Client: A methionine sits midway along a run of three in the target site, each offering a flexible, greasy side chain. The target is a copper-binding protein from Burkholderiales, and the binder is a nanobody.

Target sequence: MSIIKFLALSIFTAAAFHTAIAADHSMSATASASANSTNSDMTDGEVKKIDKSANKITLKHGDIKNLDMPGMTMVFRLKDPAVLDTFKVGDKVKFKAEKADGAIFATEIQVAK

Starting nanobody: DVQLVESGGGLVNPGGSLRLSCAASGRTSSLNLVGWFRQAPGKEREFVVAIYRNHPLPDAVSLEGRFTISRDNAKNTVYLQINSLRPEDTAVYYCASPPNGRYIDVSNPDDYDYWGQGTLVTVSS

The two are predicted to dock like this:
């Protein structure tokens, strides 16, 4: 009597597919009555100095999460020098900070209401 | 308890290069913010450039990309590479740092607690 040695069927499908159906149940977990996601990724700042000839602006700013940087007052570079004409010392602003080519830039900078 | 020591200054010809070092020692294992300042004869100290952790921060004045700051965390040392040196770069260069976790104005020397004794850079004219 010989033993059957066999089989190698590995059919693998859909098992992970069931998890995706857990459906949009997460909506209730955010039962916090308001879903406010506007401008939540921008940083608050105050204009302390403007140097138009160097295309730089000094901002007293809050935490910058994408750089893991706490609030401080520091210089930022801008990509568009014309943007500096829209600000004055003392203005409250919102902006995004990004790092490009080893330098930190303030982008999407705008006067806050 | 935190001590900063600058080195690497000297006499150089115009167009030359120097690398300054700021070695930190003491009970703080690492300082988050380290800034470089310089003081030319008869002038006030001016902010040059700083580094926060591993992020070089923009300088307060245009240095035309001639100054590059970097850090070696294993050595607790911050470097300032100065290229294309000009006579107007002649100054005593200081490194400085505030205590970690304090809100500061990066360009204001009055906000820095720890100072090195400085290293002289002389660019011949």
């Amino acid at each position: 009597m010989s033993i059957i040695k066999f089989l190698a069927l590995s059919i693998f499908t859909a098992a992970a597919f069931h998890t995706a159906i857990a459906a949009d149940h997460s909506m209730s977990a955010t039962a916090s009555a308001s879903a406010n996601s506007t401008n939540s990724d921008m940083t608050d700042g105050e204009v302390k100095k403007i140097d138009k000839s160097a295309n730089k602006i000094t901002l007293k700013h809050g935490d910058i999460k994408n750089l893991d940087m706490p609030g401080m007052t520091m210089v930022f570079r801008l990509k568009d020098p014309a943007v500096l004409d829209t600000f004055k010392v003392g203005d409250k602003v919102k902006f995004k900070a990004e790092k490009a080519d080893g330098a930190i830039f303030a982008t999407e900078i705008q006067v806050a209401k | 308890d935190v001590q900063l020591v600058e080195s690497g200054g000297g006499l150089v010809n115009p167009g030359g290069s120097l690398r300054l070092s700021c070695a930190a020692s003491g009970r703080t294992s690492s300082l988050n913010l380290v800034g470089w300042f310089r003081q030319a004869p008869g002038k006030e100290r001016e902010f040059v450039v700083a580094i926060y952790r591993n992020h070089p921060l923009p300088d307060a004045v245009s240095l035309e990309g001639r100054f590059t700051i970097s850090r070696d965390n294993a050595k607790n040392t911050v470097y300032l590479q100065i290229n294309s040196l000009r006579p107007e770069d002649t100054a005593v260069y200081y490194c400085a740092s505030p205590p970690n976790g304090r809100y500061i104005d990066v360009s204001n020397p009055d906000d820095y607690d720890y100072w090195g004794q400085g290293t002289l850079v002389t660019v011949s004219s």

How do they meet?

Consultant: Every structure and outcome here is a computational prediction, not a measurement. Numbering runs sequentially along each chain, without an antibody scheme. The methionines are the target's Met69, Met72 and Met74. The binder's CDR2 loop, including positions 52 to 59, packs against them and forms salt bridges with target Asp68 and Lys56. Its CDR3 loop, at positions 103 to 106, pairs backbone to backbone with target Thr73.

Client: How would binding shift if the binder took on His55Ile + Pro58Glu?

Consultant: It would probably strengthen, and this variant becomes the current lead. Ile55 trades histidine's hydrogen bonds to target Leu67 and Lys99 for packing on target Leu67, Met69 and Ile104. Where proline only packed, Glu58 forms salt bridges with target Lys56 and Arg77. An acid between two positive side chains plausibly helps, though either change could be responsible.

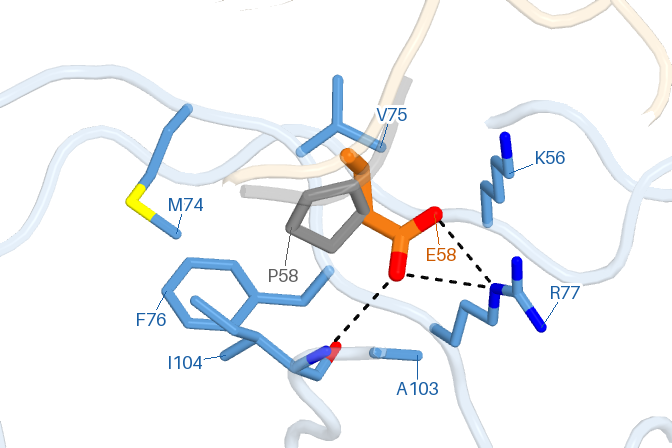
Pro58Glu near target Lys56 and Arg77, with the old side chain gray, the new one orange and target residues blue. Each close-up shows one of several predicted models, with close polar atoms joined by dashes; the description keeps to bonds found in a majority of the models.

Client: Would Tyr103Asn + Ile104Asn hold the target more firmly?

Consultant: No, about as firmly as before in the prediction, so the lead stays. Tyr103 packs on target Lys60, Gly71 and Met72 and hydrogen-bonds to Thr73, whereas Asn103 only grazes Gly71. The contacts don't explain why that costs so little. Binder position 104 keeps its backbone bond to Thr73.

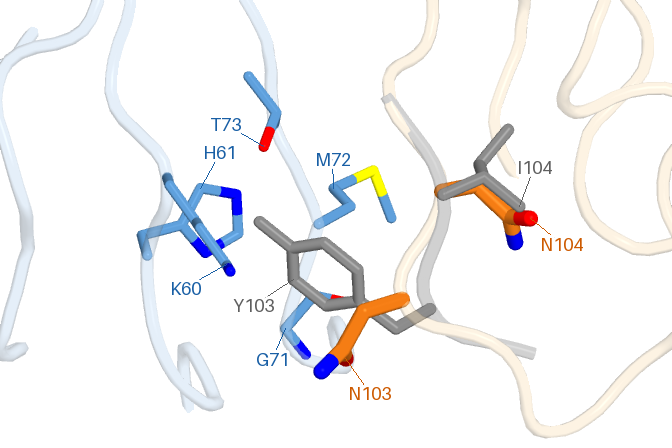
Tyr103Asn + Ile104Asn beside target Lys60, Gly71, Met72 and Thr73.

Client: In short, what is the expected effect of Tyr52Arg + Tyr103Leu + Asp105Glu?

Consultant: It is expected to diminish binding greatly. No reliable bound arrangement emerges, so there are no new contacts to read. In the lead, Tyr52 rests on target Met69, Pro70 and Met72, a nonpolar patch that may suit charged arginine poorly. The other two changes could also contribute.

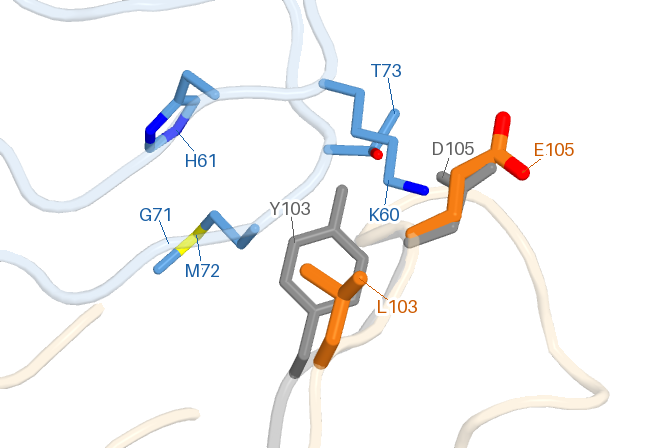
Tyr103Leu and Asp105Glu near target Lys60 and Thr73, with the variant laid onto the earlier design's pose.

Client: What happens to binding with Arg53His + Ile55Tyr + Pro56Asn?

Consultant: It would likely weaken. Arg53 forms a salt bridge with target Asp68, but the shorter, mostly neutral histidine makes no lasting contact. Tyr55 keeps isoleucine's packing partners and adds target Lys99 and a hydrogen bond to Leu67's backbone, while binder position 56 stays peripheral. The lost charge pair is a plausible cause.

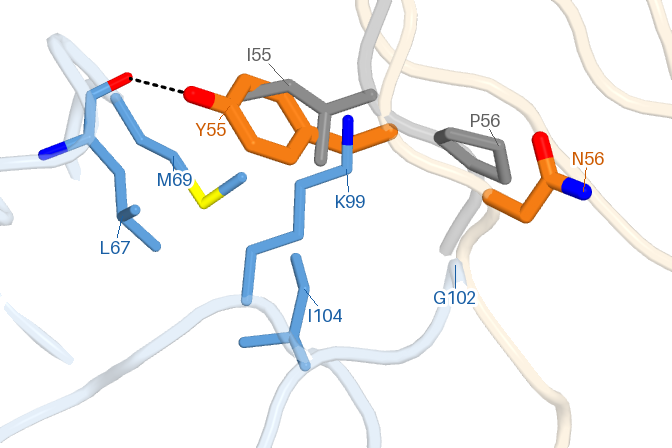
Ile55Tyr and Pro56Asn near target Leu67, Met69, Lys99 and Ile104.

Client: Would Ile55Phe + Asp105Glu give a firmer hold?

Consultant: No, the predicted hold is less firm. Phe55 touches target Leu67 and Lys99 but loses Met69 and Ile104, while Glu105 packs on target Thr73 as aspartate does. Both variants with a large aromatic ring at 55 fall behind, suggesting an aliphatic side chain fits better, although neither isolates it.

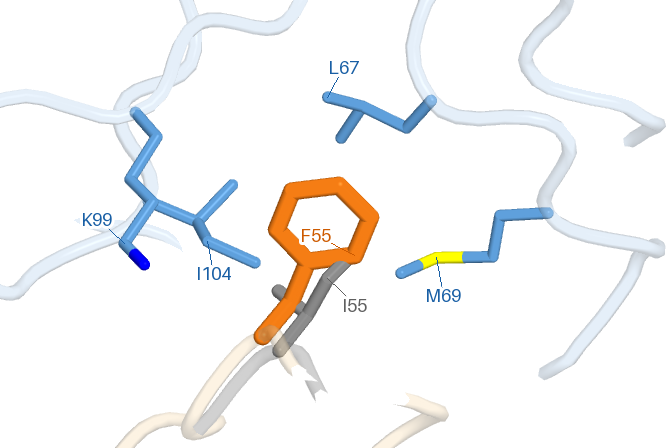
Ile55Phe among target Leu67, Met69, Lys99 and Ile104.

Client: What should I expect from Leu57Gly + Glu58Arg?

Consultant: Much weaker predicted binding, with no dependable pose. Glycine removes the side chain that packs on target Met74, and arginine puts a positive charge where Glu58 pairs with target Lys56 and Arg77. Lost packing and charge repulsion are both reasonable suspects.

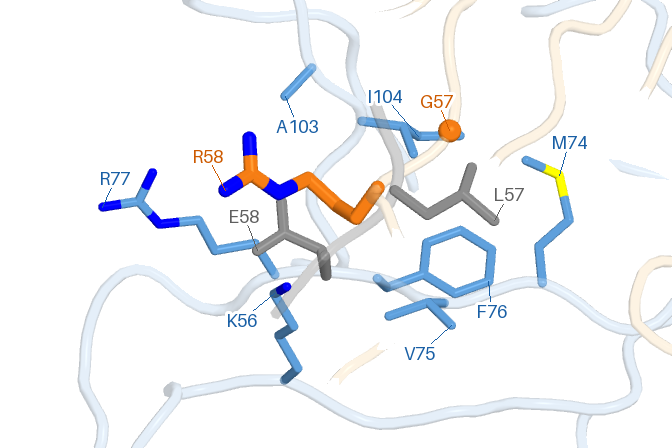
Leu57Gly + Glu58Arg near target Lys56, Met74 and Arg77.

Client: How would binding respond to Ile104Thr + Asp105Asn?

Consultant: It would probably not shift, and the lead is unchanged. Thr104 keeps the backbone hydrogen bond with target Thr73, and Asn105 packs on that residue as before. A backbone bond needs no particular side chain, which may explain the tolerance at 104. The charge at 105 also looks dispensable.

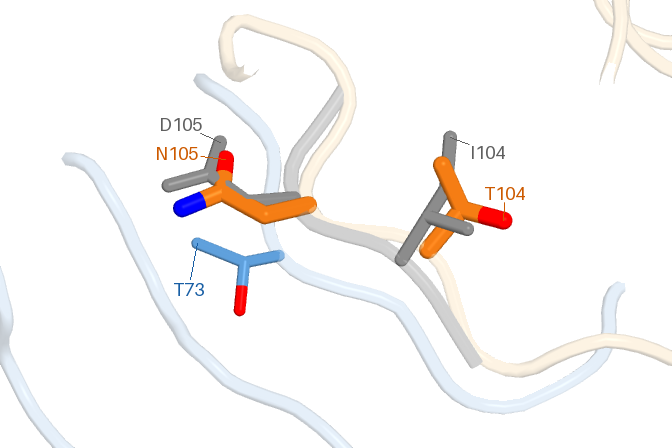
Ile104Thr + Asp105Asn beside target Thr73.

Client: Would the binder grip more firmly with Tyr103His + Ile104Val?

Consultant: Yes, it is predicted to, and both changes enter the current lead. His103 preserves tyrosine's packing on target Lys60, Gly71 and Met72 and its hydrogen bonds to Thr73, losing the one to Met72's backbone. Val104 retains the backbone pairing. The smaller side chains may fit more comfortably, but no added contact explains the gain.

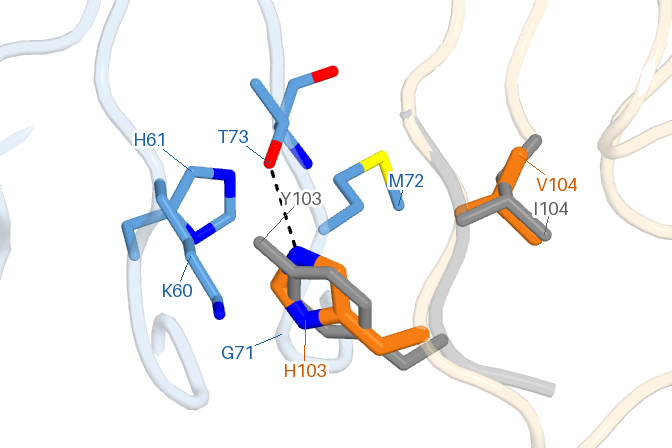
Tyr103His + Ile104Val beside target Lys60, Gly71, Met72 and Thr73.

Client: Briefly, what is the likely effect of Leu57Phe + Asp59Ile?

Consultant: It is expected to diminish binding sharply. Phe57 extends leucine's contact with target Met74 to all three methionines. Ile59 gives up aspartate's salt bridge with target Lys56 and makes only a backbone hydrogen bond there. A greasy, branched residue may be awkward at 59, but this pair alone cannot show which change costs more.

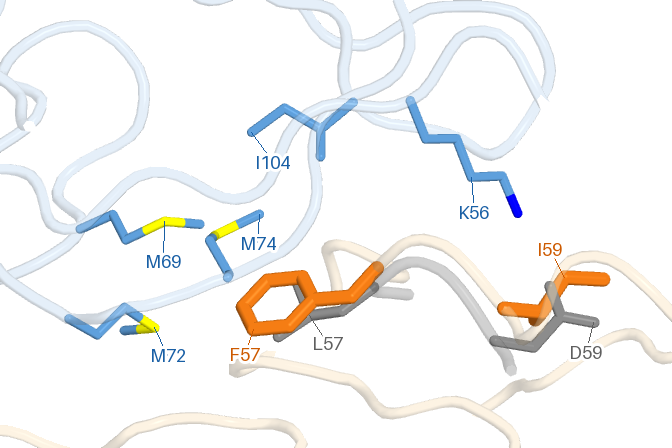
Leu57Phe + Asp59Ile near target Lys56, Met69, Met72 and Met74.

Client: How would Asn54Asp + Ser107Met shift things?

Consultant: Binding would probably stay about the same, so neither change is kept from this variant. Asp54, like asparagine, only brushes target Lys99. Met107 reaches target Val75, where serine has no stable contact, but that extra packing brings no evident benefit.

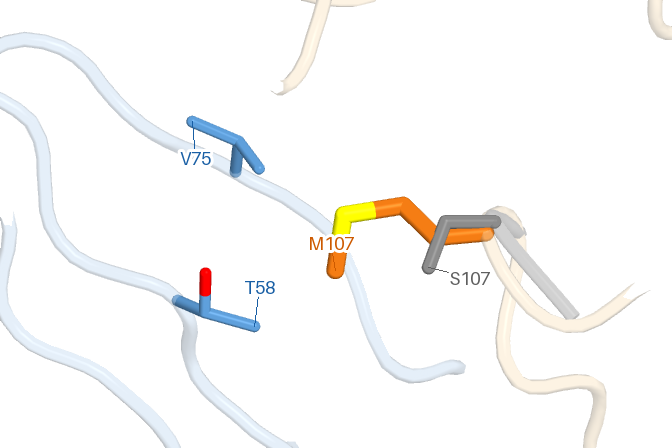
Ser107Met near target Thr58 and Val75.

Client: Would Ile55Leu + Leu57Phe + Ser107Met hold on more tightly?

Consultant: Yes, more tightly in the prediction, and all three join the current lead. Leu55 adds target Leu67 to the Lys99 and Ile104 that isoleucine touches in the preceding lead. Phe57 spreads from target Met74 onto Met69, Met72 and Ile104, while Met107 hardly reaches Val75. Aromatic rings pack well against methionine, so Phe57 is a plausible contributor.

This also points to Ile59 as the earlier problem. Yet Asp59 loses its salt bridge to target Lys56 here too, so that loss alone seems an insufficient explanation.

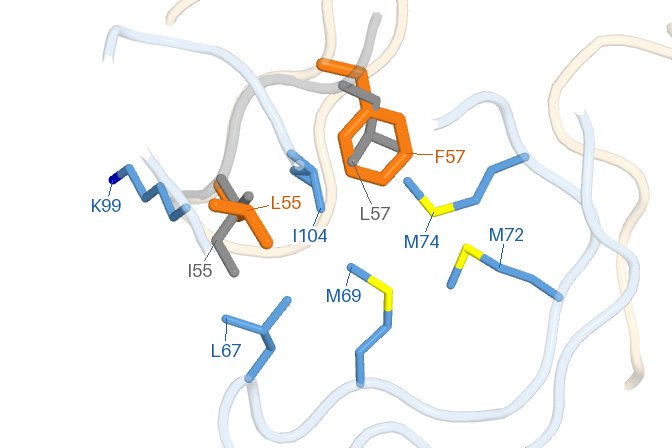
Ile55Leu and Leu57Phe among target Leu67, Met69, Met72, Met74 and Ile104.

Client: What is the expected effect of Phe57Trp + Asp59Thr?

Consultant: A large drop in predicted binding. The binder moves, Trp57 keeps only target Met74 of phenylalanine's partners, and binder Leu55 loses target Ile104. Tryptophan may be too bulky to sit among the methionines. Thr59 grazes target Lys56 just as aspartate does, though it is again a branched replacement and could share the blame.

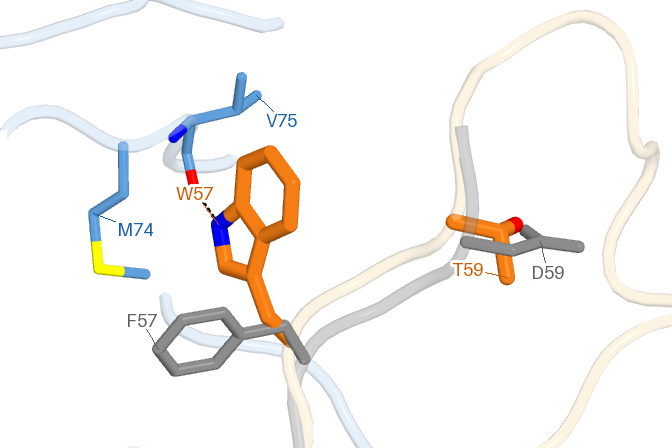
Phe57Trp + Asp59Thr near target Met74 and Val75, with the earlier binder laid onto the variant's pose.

Client: How would binding change with Glu58Leu + Val104Leu?

Consultant: It would likely weaken a great deal. Leu58 cannot form glutamate's salt bridges with target Lys56 and Arg77, and only skims Val75. Binder Tyr52 and Phe57 each lose a methionine contact as well. Since Leu104 preserves the backbone bond to target Thr73, removing the acid is the likelier cause.

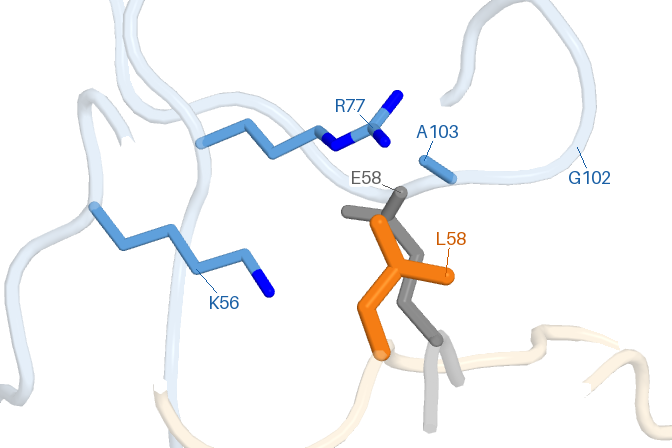
Glu58Leu near target Lys56, Arg77 and Ala103.

Client: Would Asn54Glu + His103Leu make the hold firmer?

Consultant: No, the modelled hold is far less firm. Glu54 stays marginal beside target Lys99. Leu103 packs only on target Gly71, losing histidine's contacts with Lys60 and Met72 and its hydrogen bonds to Thr73. Asparagine is tolerated at 103 with little contact, so the trouble may be a wholly nonpolar side chain there, rather than lost contacts alone.

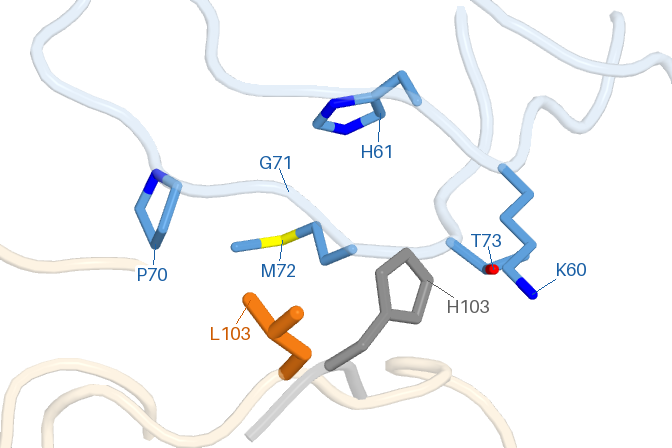
His103Leu beside target Lys60, Gly71, Met72 and Thr73.

Client: What would Phe57Tyr + Glu58Asp do?

Consultant: It is expected to diminish binding considerably. Tyr57 hydrogen-bonds to the backbone of target Val75 and keeps Met74, but leaves Met69, Met72 and Ile104. The shorter Asp58 pairs with target Arg77 alone, although binder Asp59 picks up Lys56. The hydroxyl may pull the ring out of place, and the acid's reach may matter too.

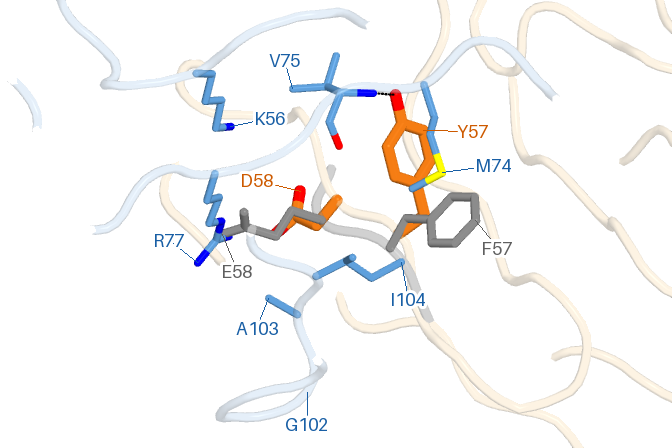
Phe57Tyr + Glu58Asp near target Lys56, Met74, Val75 and Arg77.

Client: How would binding shift with Leu55Met + Asp105Leu + Val106Arg?

Consultant: It would likely weaken severely, and no trustworthy complex is predicted. In the lead, Val106 packs on target Met72 and Met74 while its backbone pairs with Thr73. A long, charged arginine seems ill suited to that spot, though the changes also disturb residues that pack on target Leu67 and Thr73.

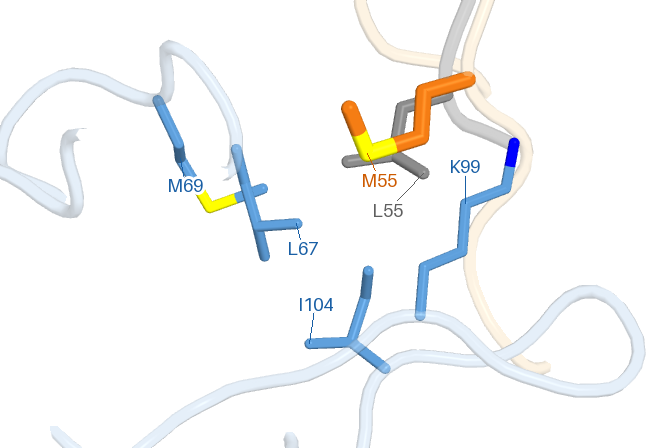
Leu55Met among target Leu67, Met69, Lys99 and Ile104.

Client: Would Phe57Tyr + Val106Leu hold the target more firmly?

Consultant: No, much less firmly by prediction. Tyr57 again abandons target Met69, Met72 and Ile104 for Val75, and binder Glu58 loses its bridge to target Lys56. Leu106 keeps the backbone pairing and target Met74 but loses Met72. The repeated rearrangement suggests the hydroxyl is unhelpful, without clearing Leu106.

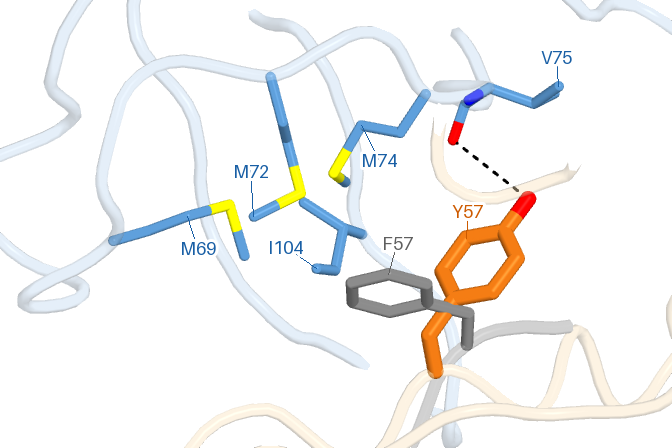
Phe57Tyr among target Met69, Met72, Met74 and Val75.

Client: Which design comes out best overall?

Consultant: The one carrying His55Leu + Leu57Phe + Pro58Glu + Tyr103His + Ile104Val + Ser107Met. It is predicted to bind far better than the start, with a confidently modelled interface.

Final sequence: DVQLVESGGGLVNPGGSLRLSCAASGRTSSLNLVGWFRQAPGKEREFVVAIYRNLPFEDAVSLEGRFTISRDNAKNTVYLQINSLRPEDTAVYYCASPPNGRHVDVMNPDDYDYWGQGTLVTVSS

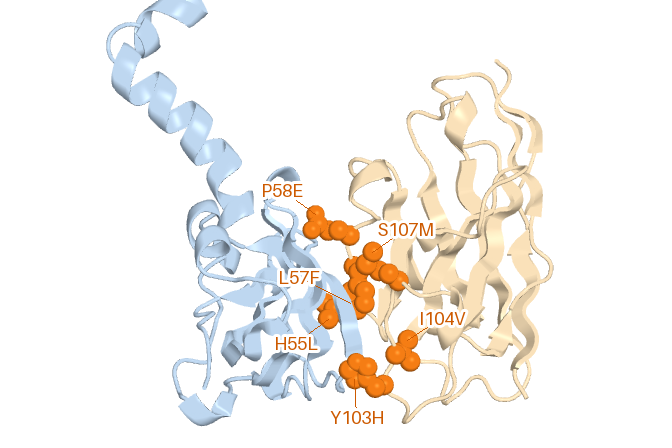
The final complex, with the target pale blue, the binder pale orange and side chains that differ from the start as orange spheres.

Client: So what does this target want from a binder?

Consultant: The predictions favor well-fitted nonpolar packing on its methionines, flanked by complementary charges. Binder Tyr52, Phe57 and Val106 cover target Met69, Met72 and Met74, with aliphatic Leu55 against target Leu67 and Ile104. Binder Glu58 reaches both target Lys56 and Arg77, while Arg53 pairs with target Asp68.

In CDR3, they favor a polar ring such as histidine at 103, and backbone pairing from 104 and 106 to target Thr73. The side chain at 104 has latitude, and 105 accepts asparagine.

Because the changes come in groups, the cautions are inferences. The predictions disfavor arginine at 52 or 106, losing Arg53, large aromatics at 55, glycine, tyrosine or tryptophan at 57, shortening, removing or reversing the acid at 58, branched replacements for Asp59, and leucine at 103.